Mutating an antibody Fv against a Hyphomicrobium ribbon-helix-helix protein

The target is a ribbon-helix-helix domain-containing protein from an unclassified Hyphomicrobium: MLQQRSWREGVPSDGKRPTKRSVIIGKRRTSVIIEDVFWDGLKEMARRRRRTMNRVLLEIATTADEGQSLSSAIRVAVFLHFYDIARGHI

The starting Fv, with VH and VL each numbered sequentially, is: VH: EVQLVESGGGLVQPKGSLKLSCATSGFDFSEYKMHWVRQAPGKDLEWVARIVPELRLYATYYAASVKDRITISRDDSQSMLYLEMNSLRSEDTAMYYCVRDGVSDFTIYSDFWGQGTTLTVSS VL: EIQMTQTTSSLSASLGDRVTISCRASQDISNRLNWYQQQPDGAVKLLIYYTSNLASGVPSRFSGSGSGTDYSLTITNLEQEDIATYFCQQRNSLPLTFGGGTKLEIK

Predicted structure:
């Protein structure tokens, strides 16, 4: 039983499984556990802002409140970026 | 060299209005959370308001004592922070400080204070 | 909102002394506490962030410690320039709140 299947290229992950990512914030190496959909959103956000991933991560970390986890700060920043686009700039 | 220079203070009548300014230089203003903090003569420091950068859509938060009378705003192209105050009361008499805030669990410490500007609400 | 208490409002000490200034939070602030120095002319600078980290340019005779609700600032080898008012500030949640300050005088 042979089936030819098209690959689902460019489809974002469903975001069910967070993945550990190594990141650099300023001079500090650290890690974040975050779902692929938010990581992919962060890449797109960086591209649209014409910034490197590390630069956007530094901006996210600098604007975060104390007590906010880095993964939470990234998810919120990604959501707000696309939320702003959706609500009145499309 | 980081600088924060407040201006626009002075004497105002009760129920009057005033707009304070903070001119900043020596850093990328657009990346930082910014605050106003005040101190009435002989009193404790009191946090007044915060505005976050464009990355967080310029969201604002106000102390309950000043909510609905005060607007914090920023102009990233001019590196300026503002505090517009309406319906002024005698208890608004204070030294007002502009404060840069880059503090989080992940950042360089980068809290920096201006010299302050004095607002006096006459009786 | 989180209340910050500095029970000692003023403190006199001699040059070369060791002094400790206390700050108590009304709830756990998870070490999110800063110390500020306010000069007599009103100028304010950060001394200590996140309980125990020295801000840039601050002499090593300043140190901070604590956890939970109880925090302290220690100054050793007290110098004339240390005449100031010292404030703690919690940064765990908005509104950010300050302690009432401890005025340090040299006798």
């Amino acid at each position: 039983m042979l089936q030819q299947r098209s690959w689902r290229e460019g489809v974002p992950s469903d975001g069910k499984r967070p993945t550990k990512r190594s990141v650099i914030i300023g001079k500090r190496r650290t890690s974040v556990i975050i779902e692929d959909v938010f990581w992919d959103g962060l890449k797109e956000m960086a591209r649209r802002r014409r910034r490197t991933m590390n630069r956007v991560l530094l901006e996210i970390a600098t604007t975060a409140d104390e007590g906010q986890s880095l993964s939470s700060a990234i998810r919120v920043a990604v959501f707000l970026h696309f939320y702003d686009i959706a609500r009145g700039h499309i | 060299e980081v600088q924060l220079v407040e201006s626009g203070g002075g004497l105002v009548q009760p129920k009057g209005s005033l707009k304070l300014s903070c001119a900043t230089s020596g850093f990328d203003f657009s990346e930082y959370k910014m605050h106003w903090v005040r101190q009435a003569p002989g009193k404790d420091l009191e946090w007044v308001a915060r505005i976050v950068p464009e990355l967080r859509l310029y969201a604002t938060y106000y102390a309950a004592s000043v909510k609905d009378r005060i607007t914090i705003s920023r102009d990233d192209s001019q590196s300026m922070l503002y505090l517009e105050m309406n319906s002024l009361r005698s208890e608004d008499t204070a030294m007002y400080y502009c404060v840069r805030d880059g503090v989080s669990d992940f950042t360089i410490y980068s809290d920096f204070w201006g010299q302050g500007t004095t607002l006096t609400v006459s009786s | 909102e989180i209340q910050m208490t500095q029970t000692t409002s003023s403190l006199s000490a001699s040059l070369g002394d060791r002094v400790t200034i206390s700050c108590r939070a009304s709830q756990d602030i998870s070490n999110r506490l800063n110390w500020y120095q306010q000069q007599p002319d009103g100028a304010v600078k950060l001394l200590i962030y996140y309980t125990s980290n020295l801000a840039s340019g601050v002499p090593s005779r300043f140190s901070g410690s604590g956890s939970g609700t109880d925090y302290s600032l220690t100054i050793t080898n007290l110098e004339q320039e240390d005449i100031a008012t010292y404030f703690c500030q919690q940064r765990n949640s908005l509104p950010l709140t300050f302690g009432g300050g401890t005025k340090l005088e040299i006798k």

All structures and binding effects here come from computed models of the complex, not from measurements.

The first mutant is VH D101->R, in CDR-H3, where the aspartate only grazes target T62. Predicted binding is sharply reduced, and the starting design remains the current lead. The Fv cannot be placed reliably, so contacts offer no explanation; the loop may not tolerate the longer, oppositely charged side chain.

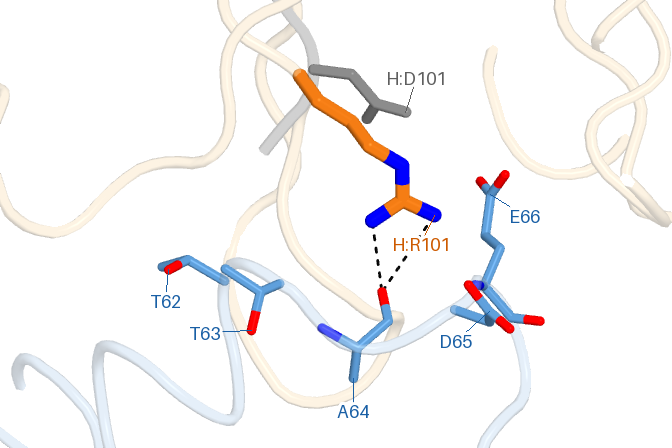
VH D101->R near target T62 to E66, with the old side chain gray, the new one orange and target residues blue. In every panel, a dashed line is a polar contact in that particular model; a bond that most other predictions lack is treated as absent in the text.

The next mutant combines VH Y32->S, R56->G and V103->A with VL R32->N. VH Y32 rests on target T62, VH R56 hydrogen-bonds to the target T63 backbone and pairs with D65, VH V103 brushes target A64 and E66, and VL R32 lies against target E66 and G67. The set is predicted to impair binding severely. No dependable pose emerges. Shortening all these side chains probably strips away too much interface.

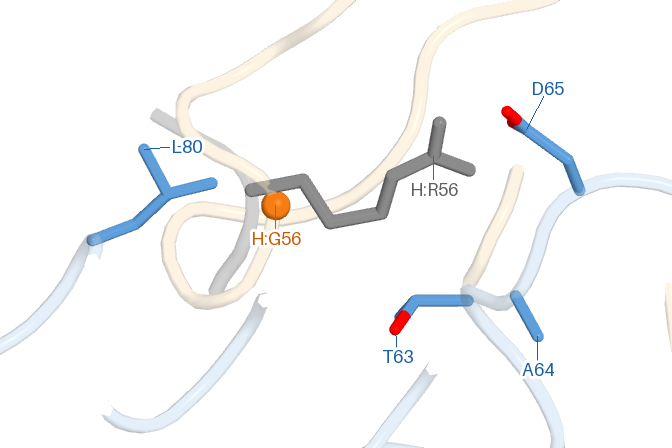
VH R56->G beside target T63, A64, D65 and L80.

VH L55->T changes a CDR-H2 leucine nestled against target M45, E59 and I60. Predicted binding is greatly reduced, and the pose is uncertain. Threonine is probably too short and polar to cover the methionine and isoleucine.

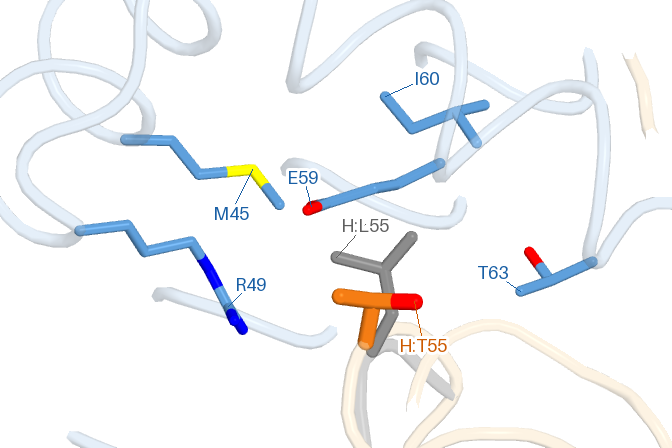
VH L55->T, laid onto the earlier pose, with target M45, E59 and I60.

VL R91->N replaces a CDR-L3 arginine that lies against target E66 and forms a salt bridge with it. This is predicted to impair binding strongly. The model finds no convincing arrangement, plausibly because asparagine has neither the reach nor the charge to pair with the glutamate.

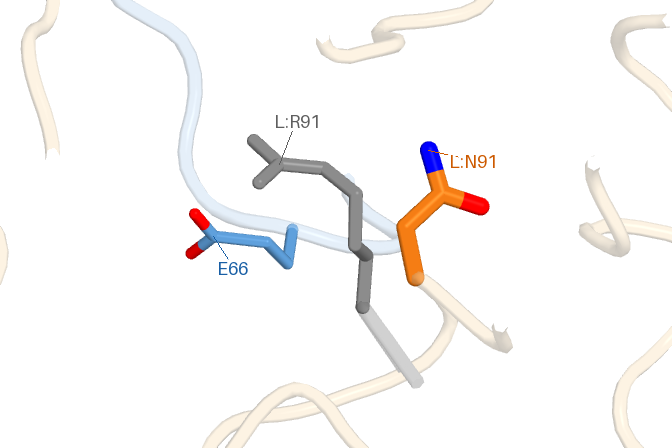
VL R91->N next to target E66.

VH F106->W enlarges a CDR-H3 ring that touches target Q68, S69 and L70. Predicted binding is essentially unchanged, and the mutation is not kept. Tryptophan sits on target A61 and L70, apparently exchanging one patch of packing for a comparable one.

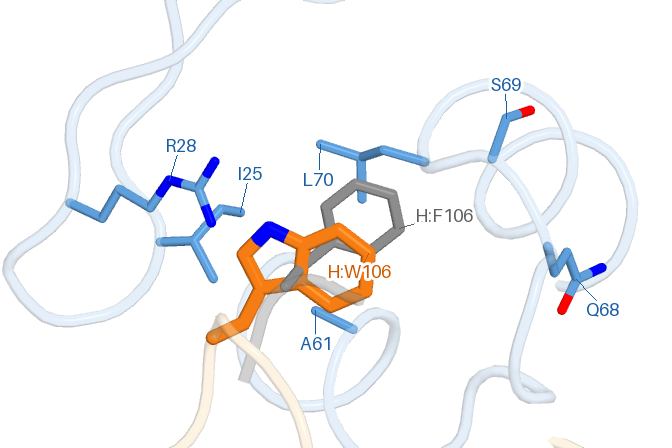
VH F106->W with target A61, Q68, S69 and L70.

VH K33->R alters a CDR-H1 lysine that contacts target T63 and hydrogen-bonds to the A64 backbone. Predicted binding is much reduced, with no trustworthy pose. Since the charge is preserved, the likely problem is fitting the broad guanidinium group where a compact amine sat.

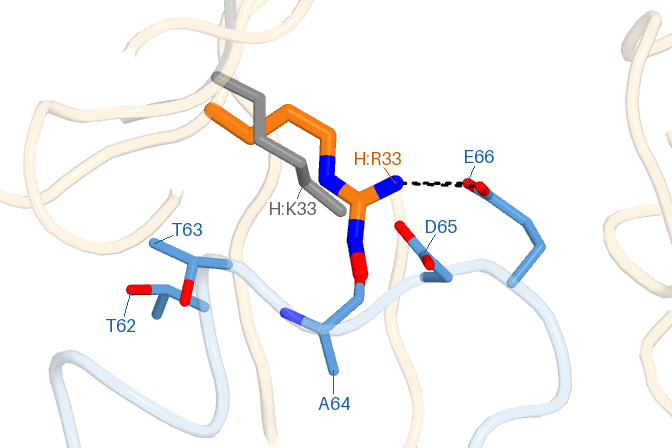
VH K33->R alongside target T62 to E66.

VH E31->T removes a CDR-H1 glutamate that forms a salt bridge with target R55 but also sits near the negative E59. The mutation is predicted to improve binding, and this mutant becomes the current lead. Threonine packs against target E59. Relief of repulsion, together with the new packing, seems to outweigh the lost salt bridge.

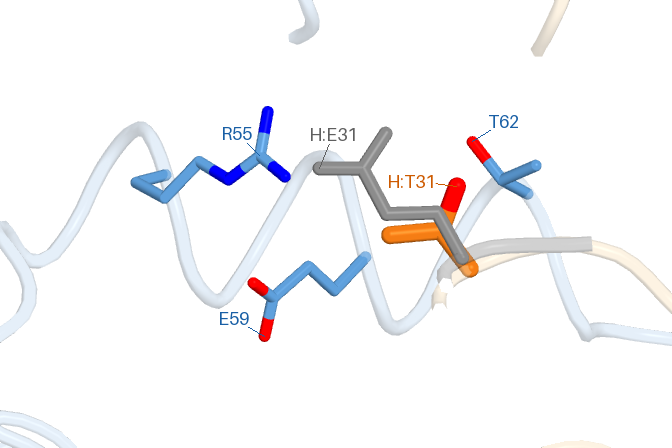
VH E31->T with target R55, E59 and T62.

VH V52->H changes a CDR-H2 valine that has no consistent contact with the target. Predicted binding is improved, and the mutation joins the current lead. Histidine hydrogen-bonds to target D65 and the T63 backbone, so the gain probably comes from reaching polar groups that valine cannot engage. Elsewhere, VH R50 gains a salt bridge to target E66 and VH Y109 meets target L58, while VH R56, V103 and D105 lose some packing and VH E54 nears the like-charged target D84.

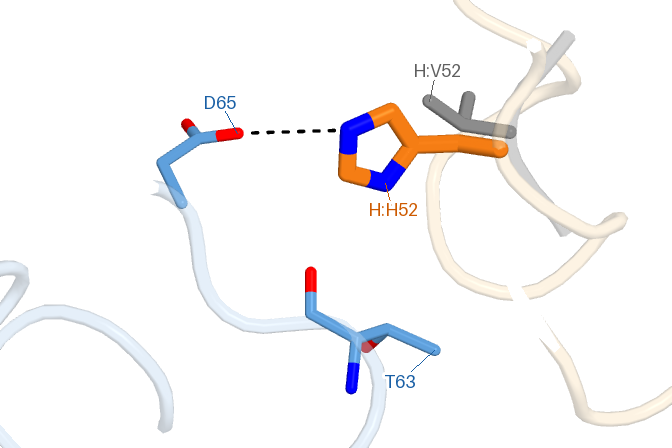
VH V52->H beside target T63 and D65.

VH D28->E lengthens a CDR-H1 acid paired with target R55. Predicted binding is about the same, so the current lead stays. Glutamate reaches both target R51 and R55 but also approaches E59, and the added attraction and repulsion may cancel.

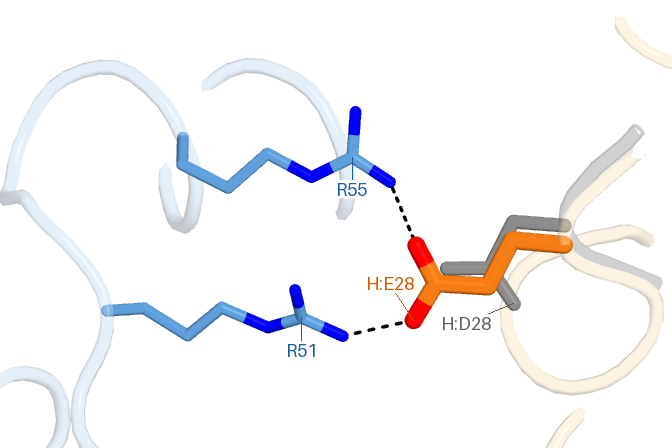
VH D28->E with target R51 and R55.

VH D28->N and F106->E come together with VL Y49->R and R91->G. VH D28 pairs with target R55, and VH F106 covers target A61 and Q68 to L70. Framework residue VL Y49 has no stable contact, and VL R91 now only skims target E66. Predicted binding is drastically reduced, and the complex is poorly defined. Placing a charge against target L70 is one plausible cause, but the mutations cannot be separated.

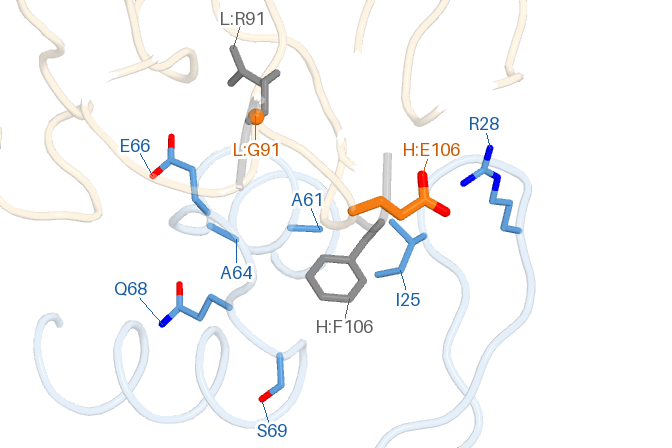
VH F106->E and VL R91->G, laid onto the earlier pose, with target A61, E66, Q68 and S69.

The next mutant carries VH D28->E, V103->S, F106->M and T107->Q. Beforehand, VH D28 pairs with target R55, VH V103 has no lasting contact, VH F106 covers target A61 and Q68 to L70, and VH T107 rests on target A61 and T62. The combination is predicted to improve binding and becomes the current lead.

VH E28 bridges target R51 and R55, again near E59, and VH M106 lies on target A61 and L70. VH S103 grazes target T62 and A64, while VH Q107 has no regular partner. Nearby, VH D105 gains packing on target G67 and VH I108 on target T62, as VH Y109 leaves target L58. Because VH D28->E alone makes little difference, a better-seated CDR-H3 may explain the gain, though no single mutation can be credited.

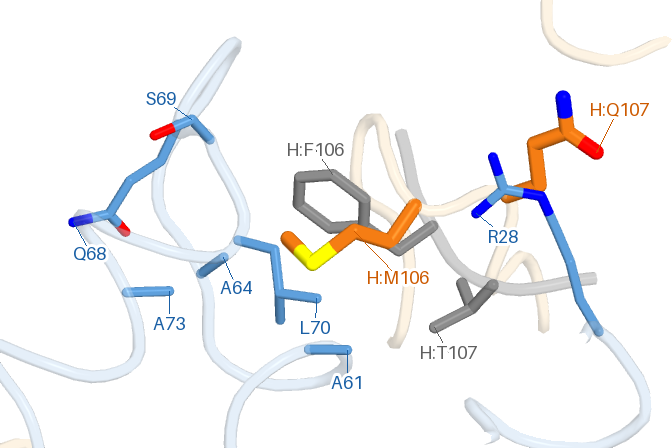
VH F106->M and T107->Q near target A61, A64, Q68 and L70.

VH E28->S, Y32->F, R50->Y and D105->H are tried together. In that order, the old residues pair with target R51 and R55, rest on T62, pair with D65 and E66, and touch G67. Predicted binding is reduced. In a shifted pose, VH S28 and F32 disengage, VH Y50 hydrogen-bonds to target E66, and VH H105 bonds to target R49 and D84. These contacts apparently fail to repay the loss of the salt bridges and of the VH H52 hydrogen bonds.

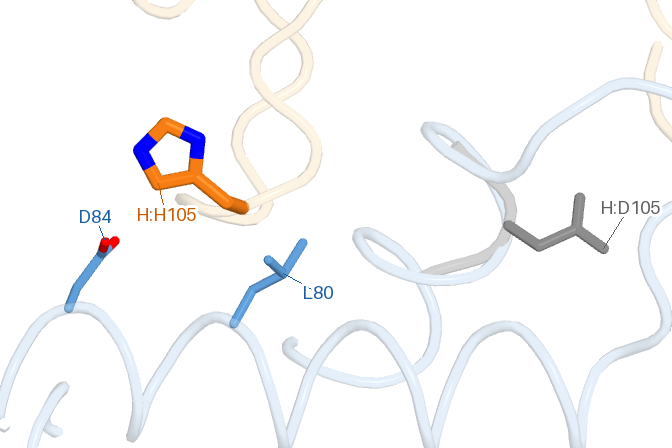
VH D105->H with target L80 and D84, the old binder laid onto the new pose.

VL L94->R replaces a CDR-L3 leucine lying against target E66. The mutation is predicted to impair binding. Arginine forms a salt bridge with that glutamate, but VH I108 loses its packing on target T62. With VH R50 already pairing with target E66, another positive charge may be worth less than the leucine's fit.

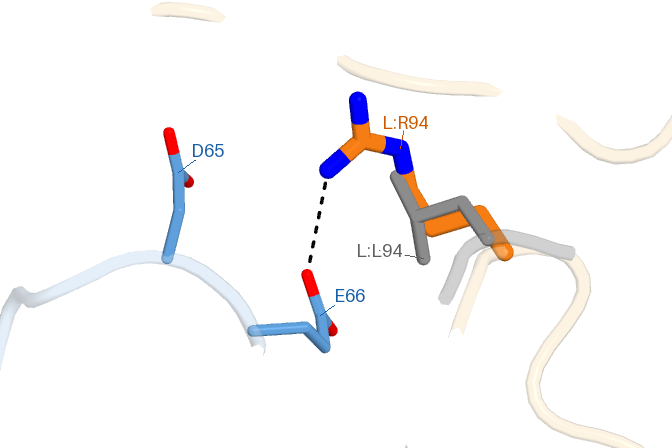
VL L94->R beside target D65 and E66.

VH L57->F changes a CDR-H2 leucine resting on target L80 and D84. Predicted binding is steeply reduced. Phenylalanine touches the same residues, so local contacts do not explain the result. VH E54 loses a salt bridge with target R49 and VH I108 leaves target T62, suggesting that the larger ring disturbs the wider fit.

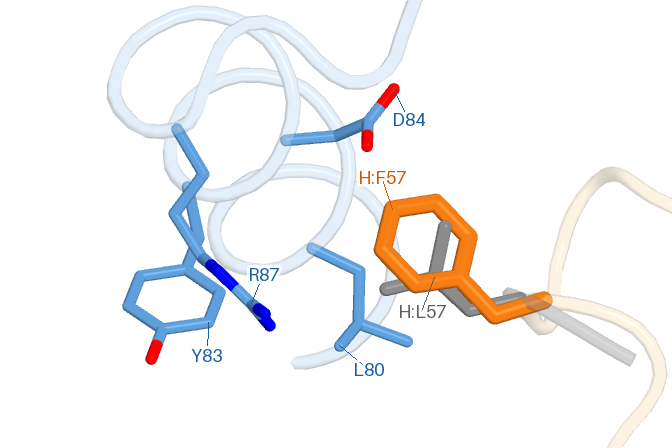
VH L57->F with target L80, Y83, D84 and R87.

VH D105->Y puts a ring where aspartate touches target G67. This is predicted to impair binding heavily. The pose moves, and tyrosine settles on target A61 and L70, while VH M106 loses its packing on A61 and VH S104 its hydrogen bond to that residue's backbone. The ring seems to compete for a surface its neighbours already use.

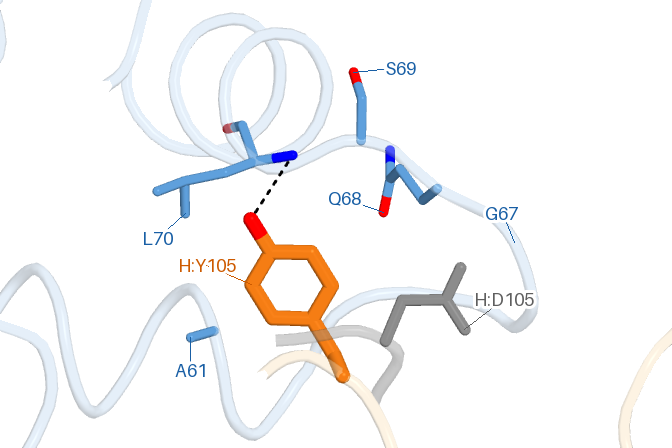
VH D105->Y near target A61 and G67 to L70.

VL L94->H exchanges the leucine on target E66 for histidine. Predicted binding is greatly reduced. Histidine makes no sustained contact, and both VH R50 and H52 lose their bonds to target D65, although new backbone hydrogen bonds appear elsewhere. Taken with the arginine mutant, this suggests that leucine's shape helps seat the neighbouring VH loops.

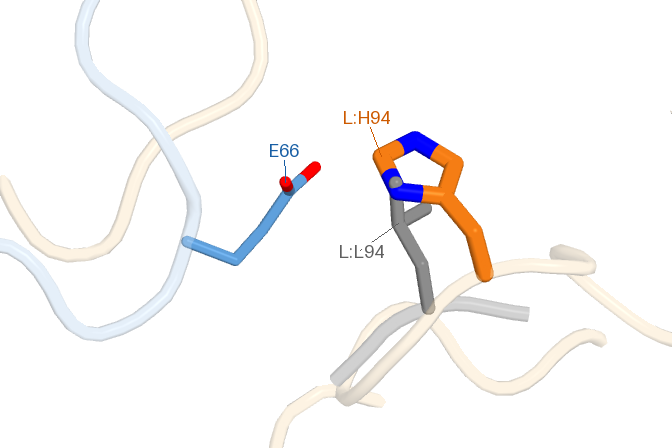
VL L94->H next to target E66.

VH L55->F and R56->N are combined with VL N92->L and L94->S. VH L55 covers target M45, E59 and I60, and VH R56 holds target D65 and the T63 backbone. VL L94 lies on target E66, which VL N92 only brushes. Predicted binding is severely reduced. The Fv shifts: VH F55 keeps the leucine's partners and adds target R49, VH N56 merely touches target T63, and both mutated VL residues disengage. Neither VH position 50 nor 56 now forms a salt bridge with target D65, a likely part of the cost.

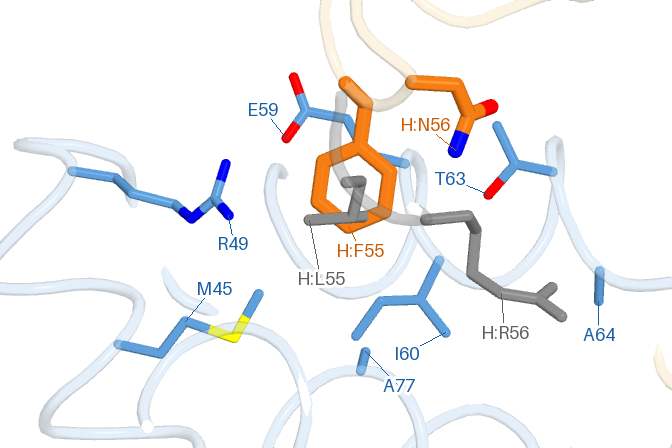
VH L55->F and R56->N with target M45, R49, E59, I60 and T63.

VH L55->N, G102->R and D105->N accompany VL S93->Q. VH L55 sits on target M45, E59 and I60, and VH D105 on target G67, while VH G102 and VL S93 skim target T62 and E66, respectively. The set is predicted to impair binding strongly. VH N55 hydrogen-bonds to target T63, VH R102 rests on target T62, VH N105 bonds to the target G67 and Q68 backbones, and VL Q93 remains peripheral. The new bonds probably cannot replace the leucine's hydrophobic packing, consistent with VH L55->T, though contacts made by VH T31 and E54 are also lost.

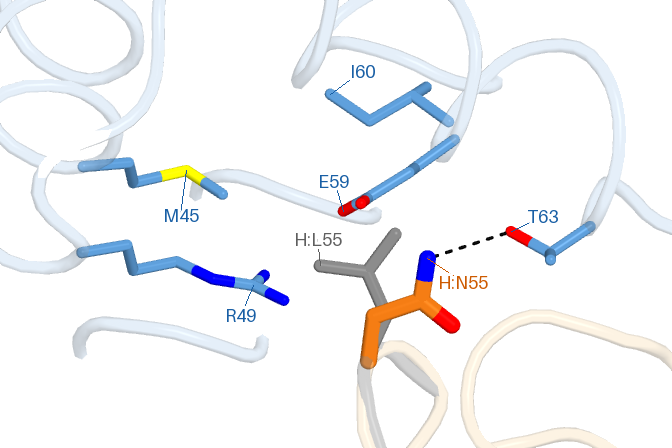
VH L55->N with target M45, E59, I60 and T63.

The best design overall carries VH D28->E, E31->T, V52->H, V103->S, F106->M and T107->Q, with VL unaltered. Its modelled interface is confident, and predicted binding is greatly improved over the start.

Its sequence is: VH: EVQLVESGGGLVQPKGSLKLSCATSGFEFSTYKMHWVRQAPGKDLEWVARIHPELRLYATYYAASVKDRITISRDDSQSMLYLEMNSLRSEDTAMYYCVRDGSSDMQIYSDFWGQGTTLTVSS VL: EIQMTQTTSSLSASLGDRVTISCRASQDISNRLNWYQQQPDGAVKLLIYYTSNLASGVPSRFSGSGSGTDYSLTITNLEQEDIATYFCQQRNSLPLTFGGGTKLEIK

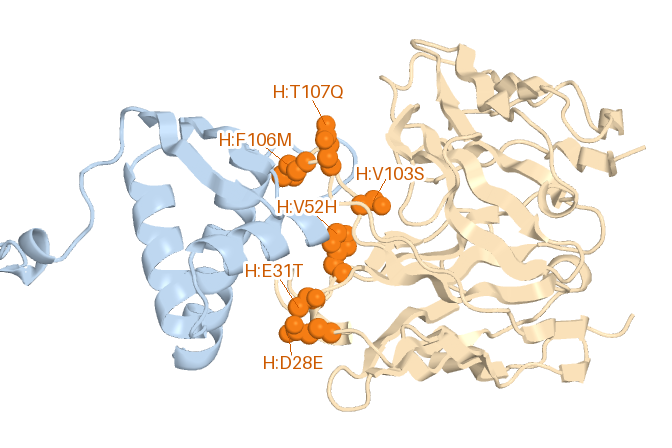
The final complex, with the target pale blue, the binder pale orange and side chains that differ from the start as orange spheres.

The predictions favor a binder that surrounds target T63 to E66 with hydrogen-bond donors and well-placed positive charges. VH K33, H52 and R56 engage the backbone of this stretch, and VH R50, H52 and R56 its acidic side chains. VL R91 is worth keeping too, although its contact fades in later models. Charge alone is not enough, since arginine at VH 33 or VL 94 reduces predicted binding.

Around this polar centre, the models prefer leucine at VH 55 against target M45 and I60, at VH 57 against target L80, and at VL 94 against target E66. Near target E59 they favor neutral threonine over glutamate at VH 31, while either acid at VH 28 can pair with target R55. In CDR-H3, target A61 and L70 accept more than one kind of hydrophobic side chain at VH 106, supported by VH S104 on the target A61 backbone and VH I108 on target I25, L58 and T62.

The predictions argue against polar or aromatic replacements for those leucines, arginine at VH 101, a bulky ring at VH 105, and new contacts that come at the expense of the bonds to target D65.